The target is the IclR-ED domain of the Pca operon regulatory protein from Acinetobacter baylyi: LPKISQPLLNLLTTQTSLIYSVMVLDGYEAITIARSAAHQQTDRVNPYGLHLGNRLPAHATSAGKILLAYLDDHAQQEWLNQYPLQRLTKYTYTNNIDFLRLLSEIKEQGWCYSSEEHELGVHALAVPIYGQQSRVVAALNIVSPTMRTTKEYLIQHILPLLQETARELRNIL

The starting binder is a 115-residue nanobody (VHH): QLQLVESGGGLVQAGGSMRLSCAASRNIASLYVGWHRQAPGKQRELVAKISGTTTGYADSVKGRFTISRDNTKNTVYLQMNSLKVEDTAVYYCAAWDDEEERFYWGQGTQVTVSS

Predicted starting complex, target first:
Amino acid sequence: LPKISQPLLNLLTTQTSLIYSVMVLDGYEAITIARSAAHQQTDRVNPYGLHLGNRLPAHATSAGKILLAYLDDHAQQEWLNQYPLQRLTKYTYTNNIDFLRLLSEIKEQGWCYSSEEHELGVHALAVPIYGQQSRVVAALNIVSPTMRTTKEYLIQHILPLLQETARELRNIL
Amino acid sequence: QLQLVESGGGLVQAGGSMRLSCAASRNIASLYVGWHRQAPGKQRELVAKISGTTTGYADSVKGRFTISRDNTKNTVYLQMNSLKVEDTAVYYCAAWDDEEERFYWGQGTQVTVSS
């Protein structure tokens, strides 16, 4: 997945000047397994094929909530039994009933916008990446400071690009 | 790792002007950079931001403060005119790092406006 996604992530960055990532669930964290480069320079780029990427609390990030939303009901309950919803900001979801309702809404709409639940001044947008048998295998994610992009820009202009890219990845997985 | 160092603060009389500088350890031409301030007993607030050629300001400073960038010096400036006693604060420079997906902050510079 990292190797086949890297060219598509780089194309997105070329088109939008934003940085994109592919993330997977590992315990309570969403971890980055691929990240686009802003330019062909490699000293700051993340060809993390051999390195662990950023690790973020899954319940407080858009990619993490996508990955949790596509777990079956039993796996979601077990996940919540193992991992408390720790408050990171005043916007973090910390109530299990409310969180499960949120995951259901995310699964129904097929994308997740998350604002300031992990860090103030930061928002993100994510979509599922489908593999074989229509199974969600990863999340395609964009993280941005709120002073750089608006929610409206992300939803109206970036979301269709993420959805198209996820469809392209599905066709070659 | 990005390092930011603020300078130019000090004491100034109300109605006066002052220019703050934020020197970066590497190229900041494409970064989102903001000036923030924290007055005694208050929460830190965004004062001005710059990304490329686009700027933004808090309502309390519009028309009085100007943010600008000199990419040849890796420096962002805050020109503060018509200063008021309520502008007294520690001023911080912050920049967003796309690679680490986090803010980097400077140590701050004190601005004191006397009546």

The site on the target combines strand residues (Ile19, Ser21, Arg35, Val122 and Val143 to Pro145), loop residues (including Glu119 to Gly121, Met147 and Arg148) and the helical Arg44. Numbering is sequential along each chain and follows no antibody scheme. All structures and effects on binding are computed predictions, not measurements. Each step mutates the incumbent, the best nanobody so far, and compares the variant with it.

## Step 1: E101L

E101L replaces a CDR3 glutamate whose contacts are unknown, because the starting nanobody cannot be placed reliably on the target. In the prediction, the variant looks like a better binder than the incumbent and replaces it. Leu101 packs against target Ile19, Arg35 and Val143. Leucine probably suits these aliphatic side chains, including the arginine's hydrocarbon stem, better than a carboxylate does.

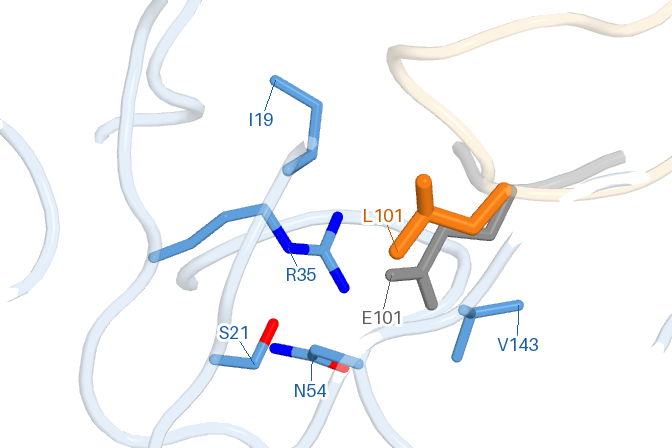
E101L, with the old side chain in gray, the new one in orange, and target Ile19, Ser21, Arg35, Asn54 and Val143 in blue. The close-ups each come from a single predicted structure, whose polar contacts are dashed; a bond that most other predictions lack is treated as absent in the text.

## Step 2: G34F, A94E and F103H

G34F (CDR1) and A94E (CDR3) alter residues that graze target Met147. F103H alters a CDR3 residue that packs against target Gly121, Val122, Pro145 and Met147 and hydrogen-bonds through its backbone to Glu119. As a result of these mutations, predicted affinity decreases sharply, and the incumbent stays. No reliable pose remains. Added polarity beside a largely nonpolar patch may be responsible, but the three effects cannot be separated.

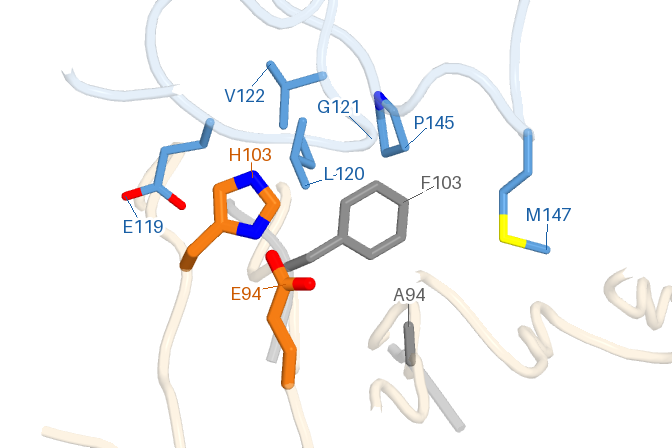
F103H and A94E, shown with target Glu119 to Val122, Pro145 and Met147.

## Step 3: W96Y

W96Y changes the CDR3 tryptophan lying across target Val122, Val143, Ser144 and Pro145. Modelled binding with W96Y worsens greatly, so Trp96 is retained. The variant cannot be placed with confidence. Tyrosine's single ring probably covers too little of the surface that the larger indole spans.

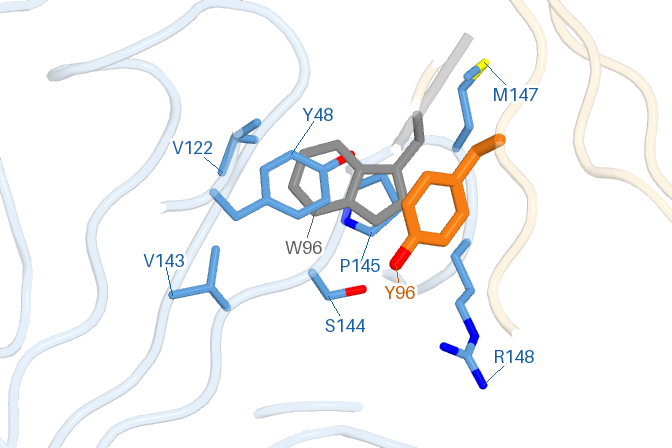
W96Y, shown with target Val122, Val143 to Pro145, Met147 and Arg148.

## Step 4: W96Y, E99D and R102S

W96Y is now combined with E99D and R102S, also in CDR3. Binder Trp96 covers the same strand patch, Glu99 rests on target His51 and makes backbone hydrogen bonds to it and to Arg35, and binder Arg102 brushes target Glu119. The variant looks like a worse predicted binder than the incumbent and is set aside.

In a shifted pose, Tyr96 hydrogen-bonds to the backbone of target Ser17 and packs against Arg148. Binder Asp99 skims target His39, and Ser102 hydrogen-bonds to target Thr42. Losing the tryptophan may let the nanobody slide, although the other mutations could contribute.

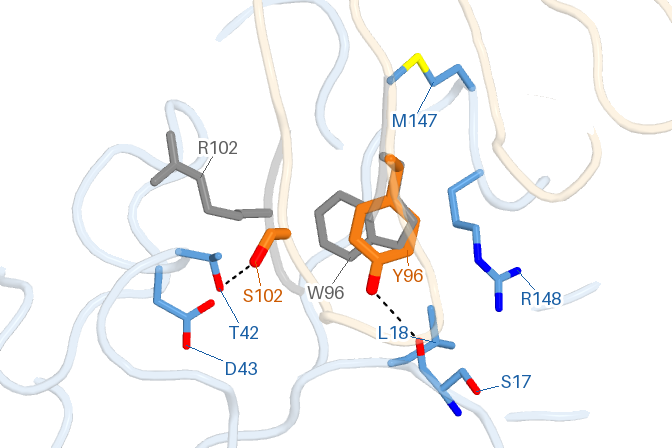
W96Y and R102S, with the old binder laid onto the new pose near target Ser17, Thr42 and Arg148.

## Step 5: A94W

A94W enlarges a residue at the base of CDR3 that only just reaches target Met147. As a result of A94W, computed affinity increases, and the mutation is carried forward. Trp94 now packs against that methionine, as does binder His36. The gain plausibly comes from enclosing its flexible, nonpolar side chain more fully.

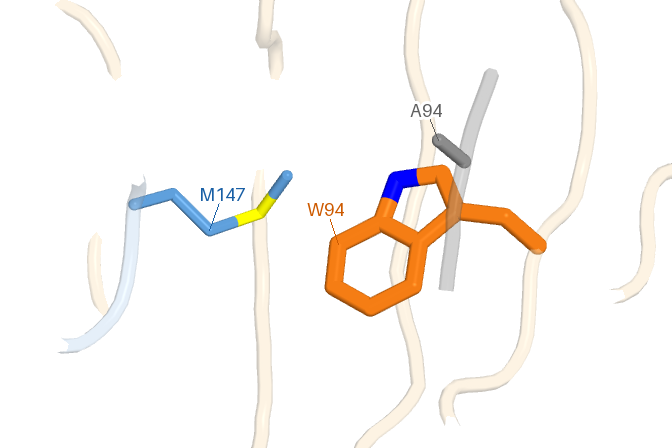
A94W beside target Met147.

## Step 6: R102Y

R102Y replaces the CDR3 arginine in marginal contact with target Glu119. Predicted binding with R102Y worsens, and the incumbent stands. Tyr102 is equally marginal there, but the pose shifts: binder Gln1 reaches target Tyr48 and His51, while binder Trp96 and Leu101 both leave target Val143. Arginine's charge may help orient the loop near the glutamate, though the local contacts do not explain the result.

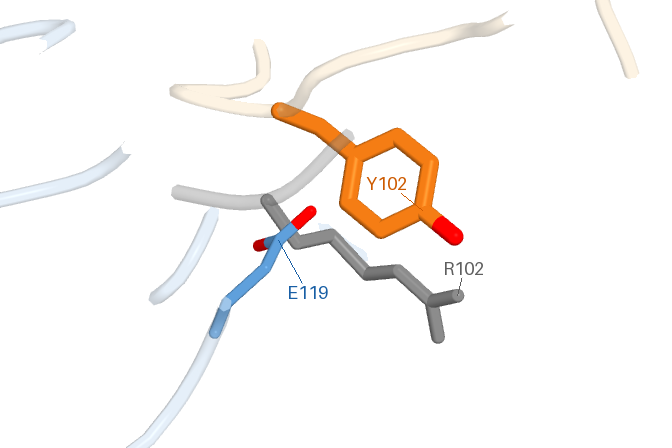
R102Y beside target Glu119.

## Step 7: F103L

F103L removes the aromatic ring resting on target Gly121, Val122, Pro145 and Met147. The F103L variant is predicted to be a far better binder and becomes the incumbent. Leu103 keeps these contacts except Pro145. Binder Tyr32 gains a hydrogen bond to the target Met147 backbone, while Leu101 loses target Val143. A smaller side chain that remains nonpolar may seat the nanobody better, but such modest contact changes do not fully explain so large a gain.

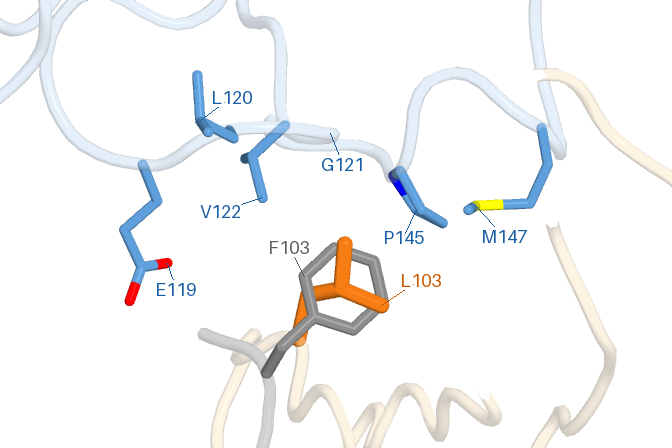
F103L, shown with target Glu119 to Val122, Pro145 and Met147.

## Step 8: Y32E, D98Y and E99W

Y32E changes the CDR1 tyrosine contacting target Pro145, Met147 and Arg148. In CDR3, D98Y changes an aspartate that touches target Ile19 and forms a salt bridge with Arg148, and E99W changes a residue whose backbone bonds to target Arg35. As a result of the three mutations, expected affinity falls steeply, and none is kept. The variant has no dependable pose. Losing both the aromatic packing and the salt bridge is a plausible cause, but no single mutation can be blamed.

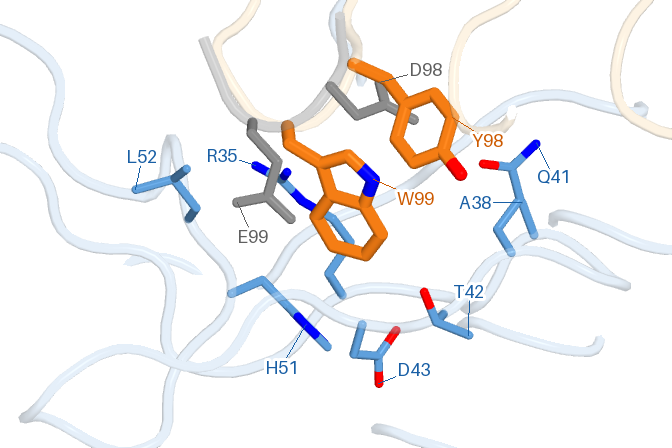
E99W and D98Y, with the old binder laid onto the new pose near target Arg35, Ala38, Gln41 and His51.

## Step 9: W94A

W94A returns the tryptophan lying against target Met147 to alanine. Computed binding with W94A improves, and the reversion is adopted. Ala94 scarcely reaches the methionine, but binder framework residue Leu46 now packs against it, and Leu101 regains target Val143. Binder Tyr32 loses target Pro145 and its hydrogen bond to Met147.

Only F103L distinguishes this comparison from step 5, where tryptophan is preferred. The best size at position 94 therefore seems to depend on residue 103, which borders the same methionine.

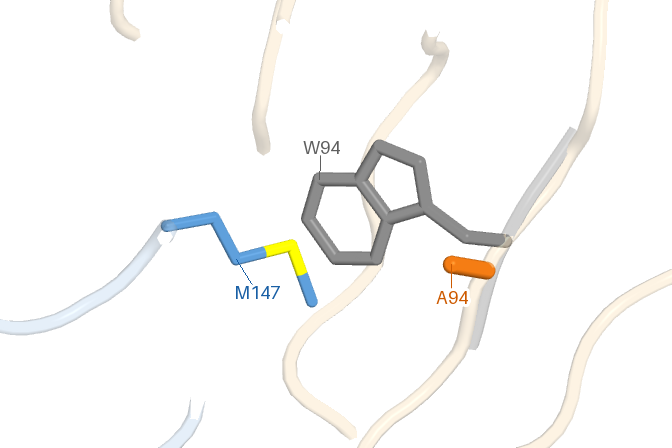
W94A beside target Met147.

## Step 10: D98E

D98E lengthens the acidic side chain that touches target Ile19 and pairs with Arg148. In the prediction, the variant looks like neither a better nor a worse binder, so the incumbent remains. Glu98 keeps the salt bridge but leaves target Ile19, while binder Glu99 gains target His39 and Leu101 loses target Arg35. The preserved charge pair may matter more than side-chain length.

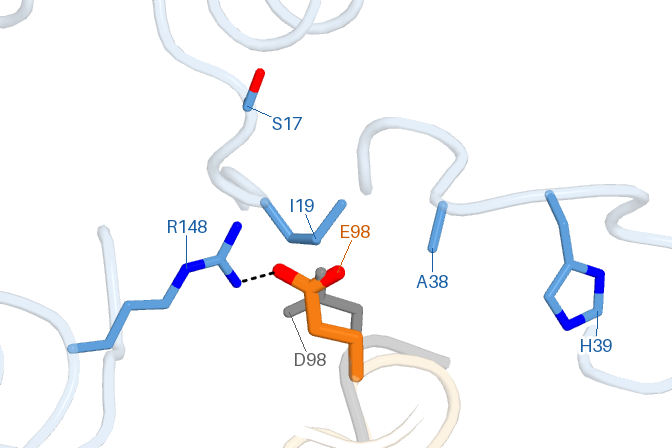
D98E, shown with target Ile19, His39 and Arg148.

## Step 11: E99D

E99D shortens a residue that packs against target Ala38 and bonds through its backbone to Arg35. With E99D, predicted affinity holds, and the incumbent is unchanged. Asp99 keeps the backbone bond and trades target Ala38 for Gln41, Tyr48 and Gly49, while binder Leu101 loses target Val143. The gains and losses apparently balance.

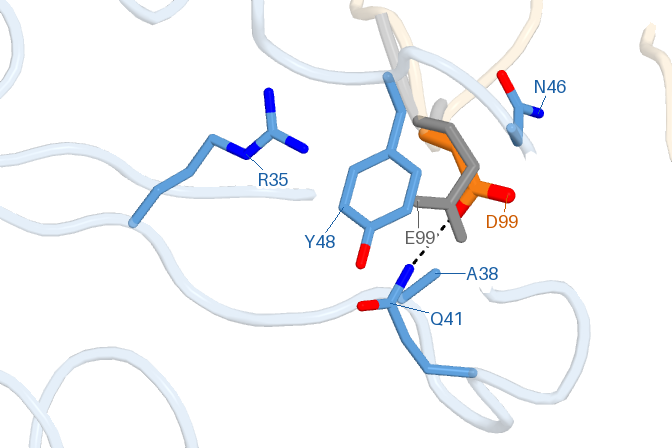
E99D, shown with target Arg35, Ala38, Gln41 and Tyr48.

## Step 12: W96Y

W96Y is made in the Leu103 background, where Trp96 still spans target Val122 and Val143 to Pro145. Modelled binding worsens greatly, and the tryptophan stays. Of that patch, Tyr96 retains only Pro145. Binder Asp98, Glu99 and Leu101 also lose contacts with target Ile19, Arg35 and Val143, respectively, suggesting that the indole positions much of CDR3.

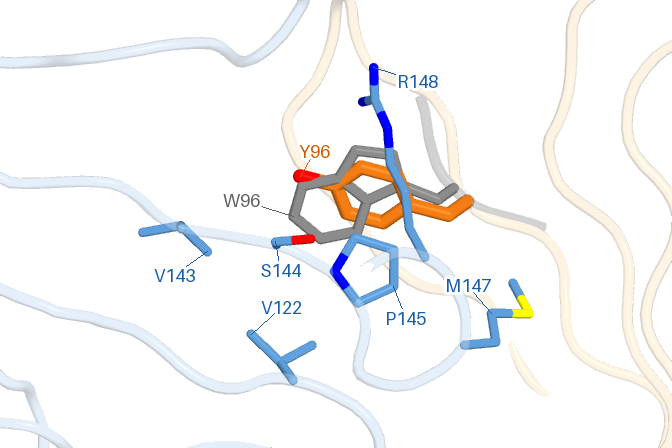
W96Y, shown with target Val122, Val143, Ser144 and Pro145.

## Step 13: E99F

E99F puts an aromatic ring in place of the glutamate contacting target Arg35 and Ala38. The variant is predicted to bind about as well as the incumbent and is not adopted. Phe99 lies against target Pro47 and Tyr48 and preserves the hydrogen bond to Arg35. That bond uses the binder's backbone, which may explain why such different side chains are tolerated.

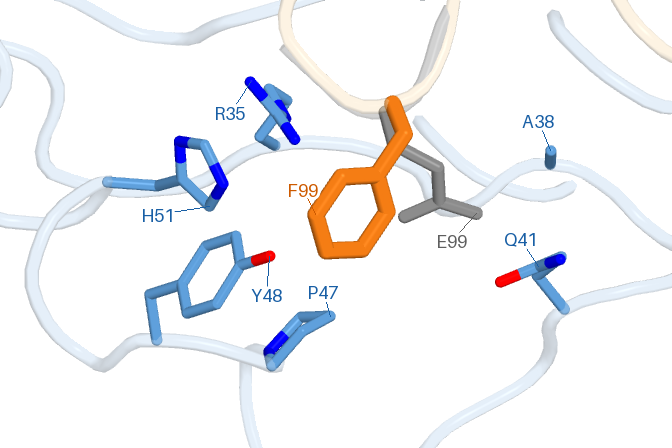
E99F, shown with target Arg35, Ala38, Pro47 and Tyr48.

## Step 14: Y32L, S51E and E99D

Y32L changes the tyrosine resting on target Met147 and Arg148, S51E a CDR2 serine with no persistent target contact, and E99D the glutamate beside target Arg35 and Ala38. As a result of these mutations, computed affinity increases, and all three enter the incumbent.

Leu32 preserves the tyrosine's packing partners, Glu51 forms a salt bridge with target Arg148, and Asp99 forms one with target Arg44 while keeping its backbone bond. Binder Leu101 loses target Arg35 and Val143. Better charge complementarity is a likely reason for the gain. Since E99D alone is neutral in step 11, at least one of the other mutations seems necessary, but neither is isolated.

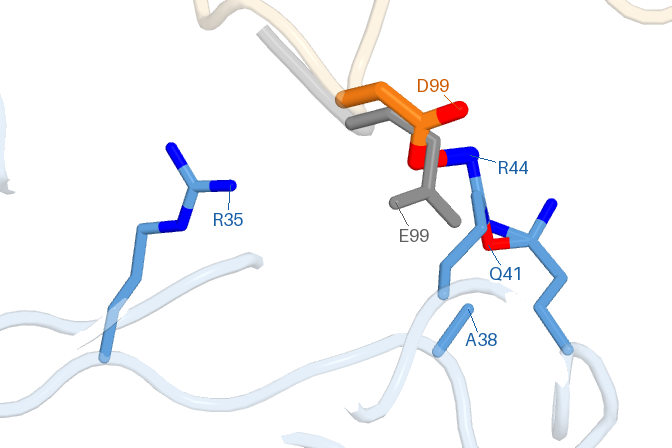
E99D, shown with target Arg35, Ala38, Gln41 and Arg44.

## Step 15: W96Y

W96Y is applied to the new incumbent, whose Trp96 again covers target Val122 and Val143 to Pro145. Predicted binding with W96Y worsens, and the mutation is dropped. Tyr96 holds only target Pro145, and binder Asp98 loses target Ile19, although Leu101 regains target Arg35. The penalty is smaller than in steps 3 and 12, perhaps because the added salt bridges help hold the pose.

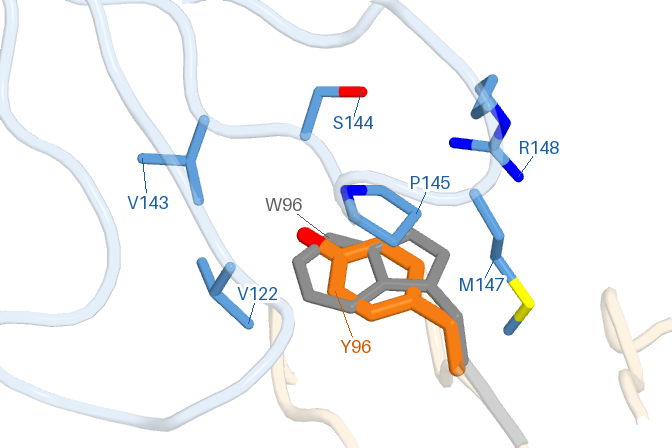
W96Y, shown with target Val122, Val143 to Pro145, Met147 and Arg148.

## Step 16: S30N, L31M and T54S

S30N and L31M in CDR1, and T54S in CDR2, alter residues that make no lasting contact with the target. The variant looks like neither a better nor a worse predicted binder, and the incumbent stays. The new residues also remain off the target, which probably explains the outcome despite some added packing elsewhere.

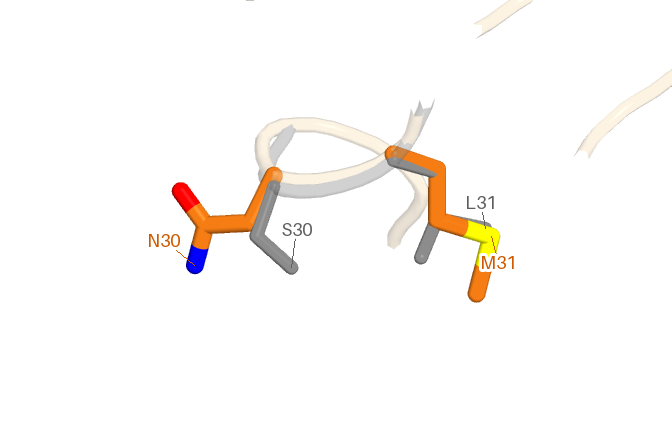
S30N and L31M, with no target residue near enough to be drawn.

## The resulting design

The best design overall is the variant from step 14: QLQLVESGGGLVQAGGSMRLSCAASRNIASLLVGWHRQAPGKQRELVAKIEGTTTGYADSVKGRFTISRDNTKNTVYLQMNSLKVEDTAVYYCAAWDDDELRLYWGQGTQVTVSS

It carries Y32L, S51E, E99D, E101L and F103L, has a confidently modelled interface, and is predicted to bind far better than the starting nanobody.

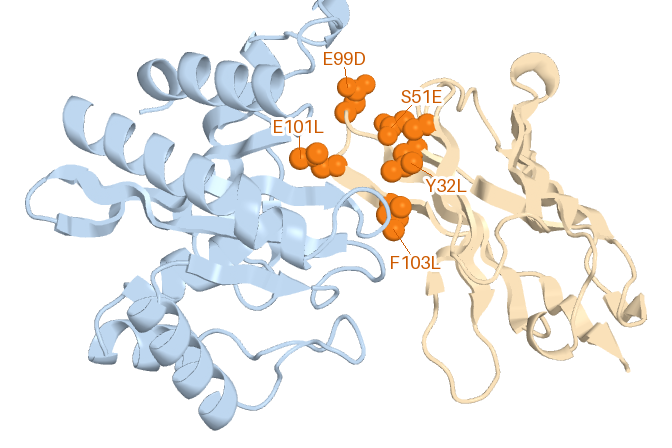
The final complex, with the target in pale blue, the binder in pale orange, and side chains that differ from the start as orange spheres.

The predictions favor a nonpolar core built on CDR3. It needs tryptophan at binder position 96 to span target Val122 and Val143 to Pro145, leucine at 101 against target Ile19, and leucine rather than phenylalanine at 103 against target Gly121 and Val122. Binder Leu32 and Leu46 pack around target Met147, while binder Lys49 and Trp105 hydrogen-bond to the target backbone at Met147 and Leu120, respectively.

Around this core, the favored design meets target arginines with acidic residues: binder Glu51 and Asp98 pair with Arg148, and binder Asp99 with Arg44. Position 98 accepts either acid, and position 99 accepts either acid or phenylalanine. The predictions argue against tyrosine at 96 or 102, glutamate at 101, and tryptophan at 94 once Leu103 is present. They also disfavor the combinations that place a glutamate beside target Met147, at binder position 32 or 94, although neither glutamate is tested alone.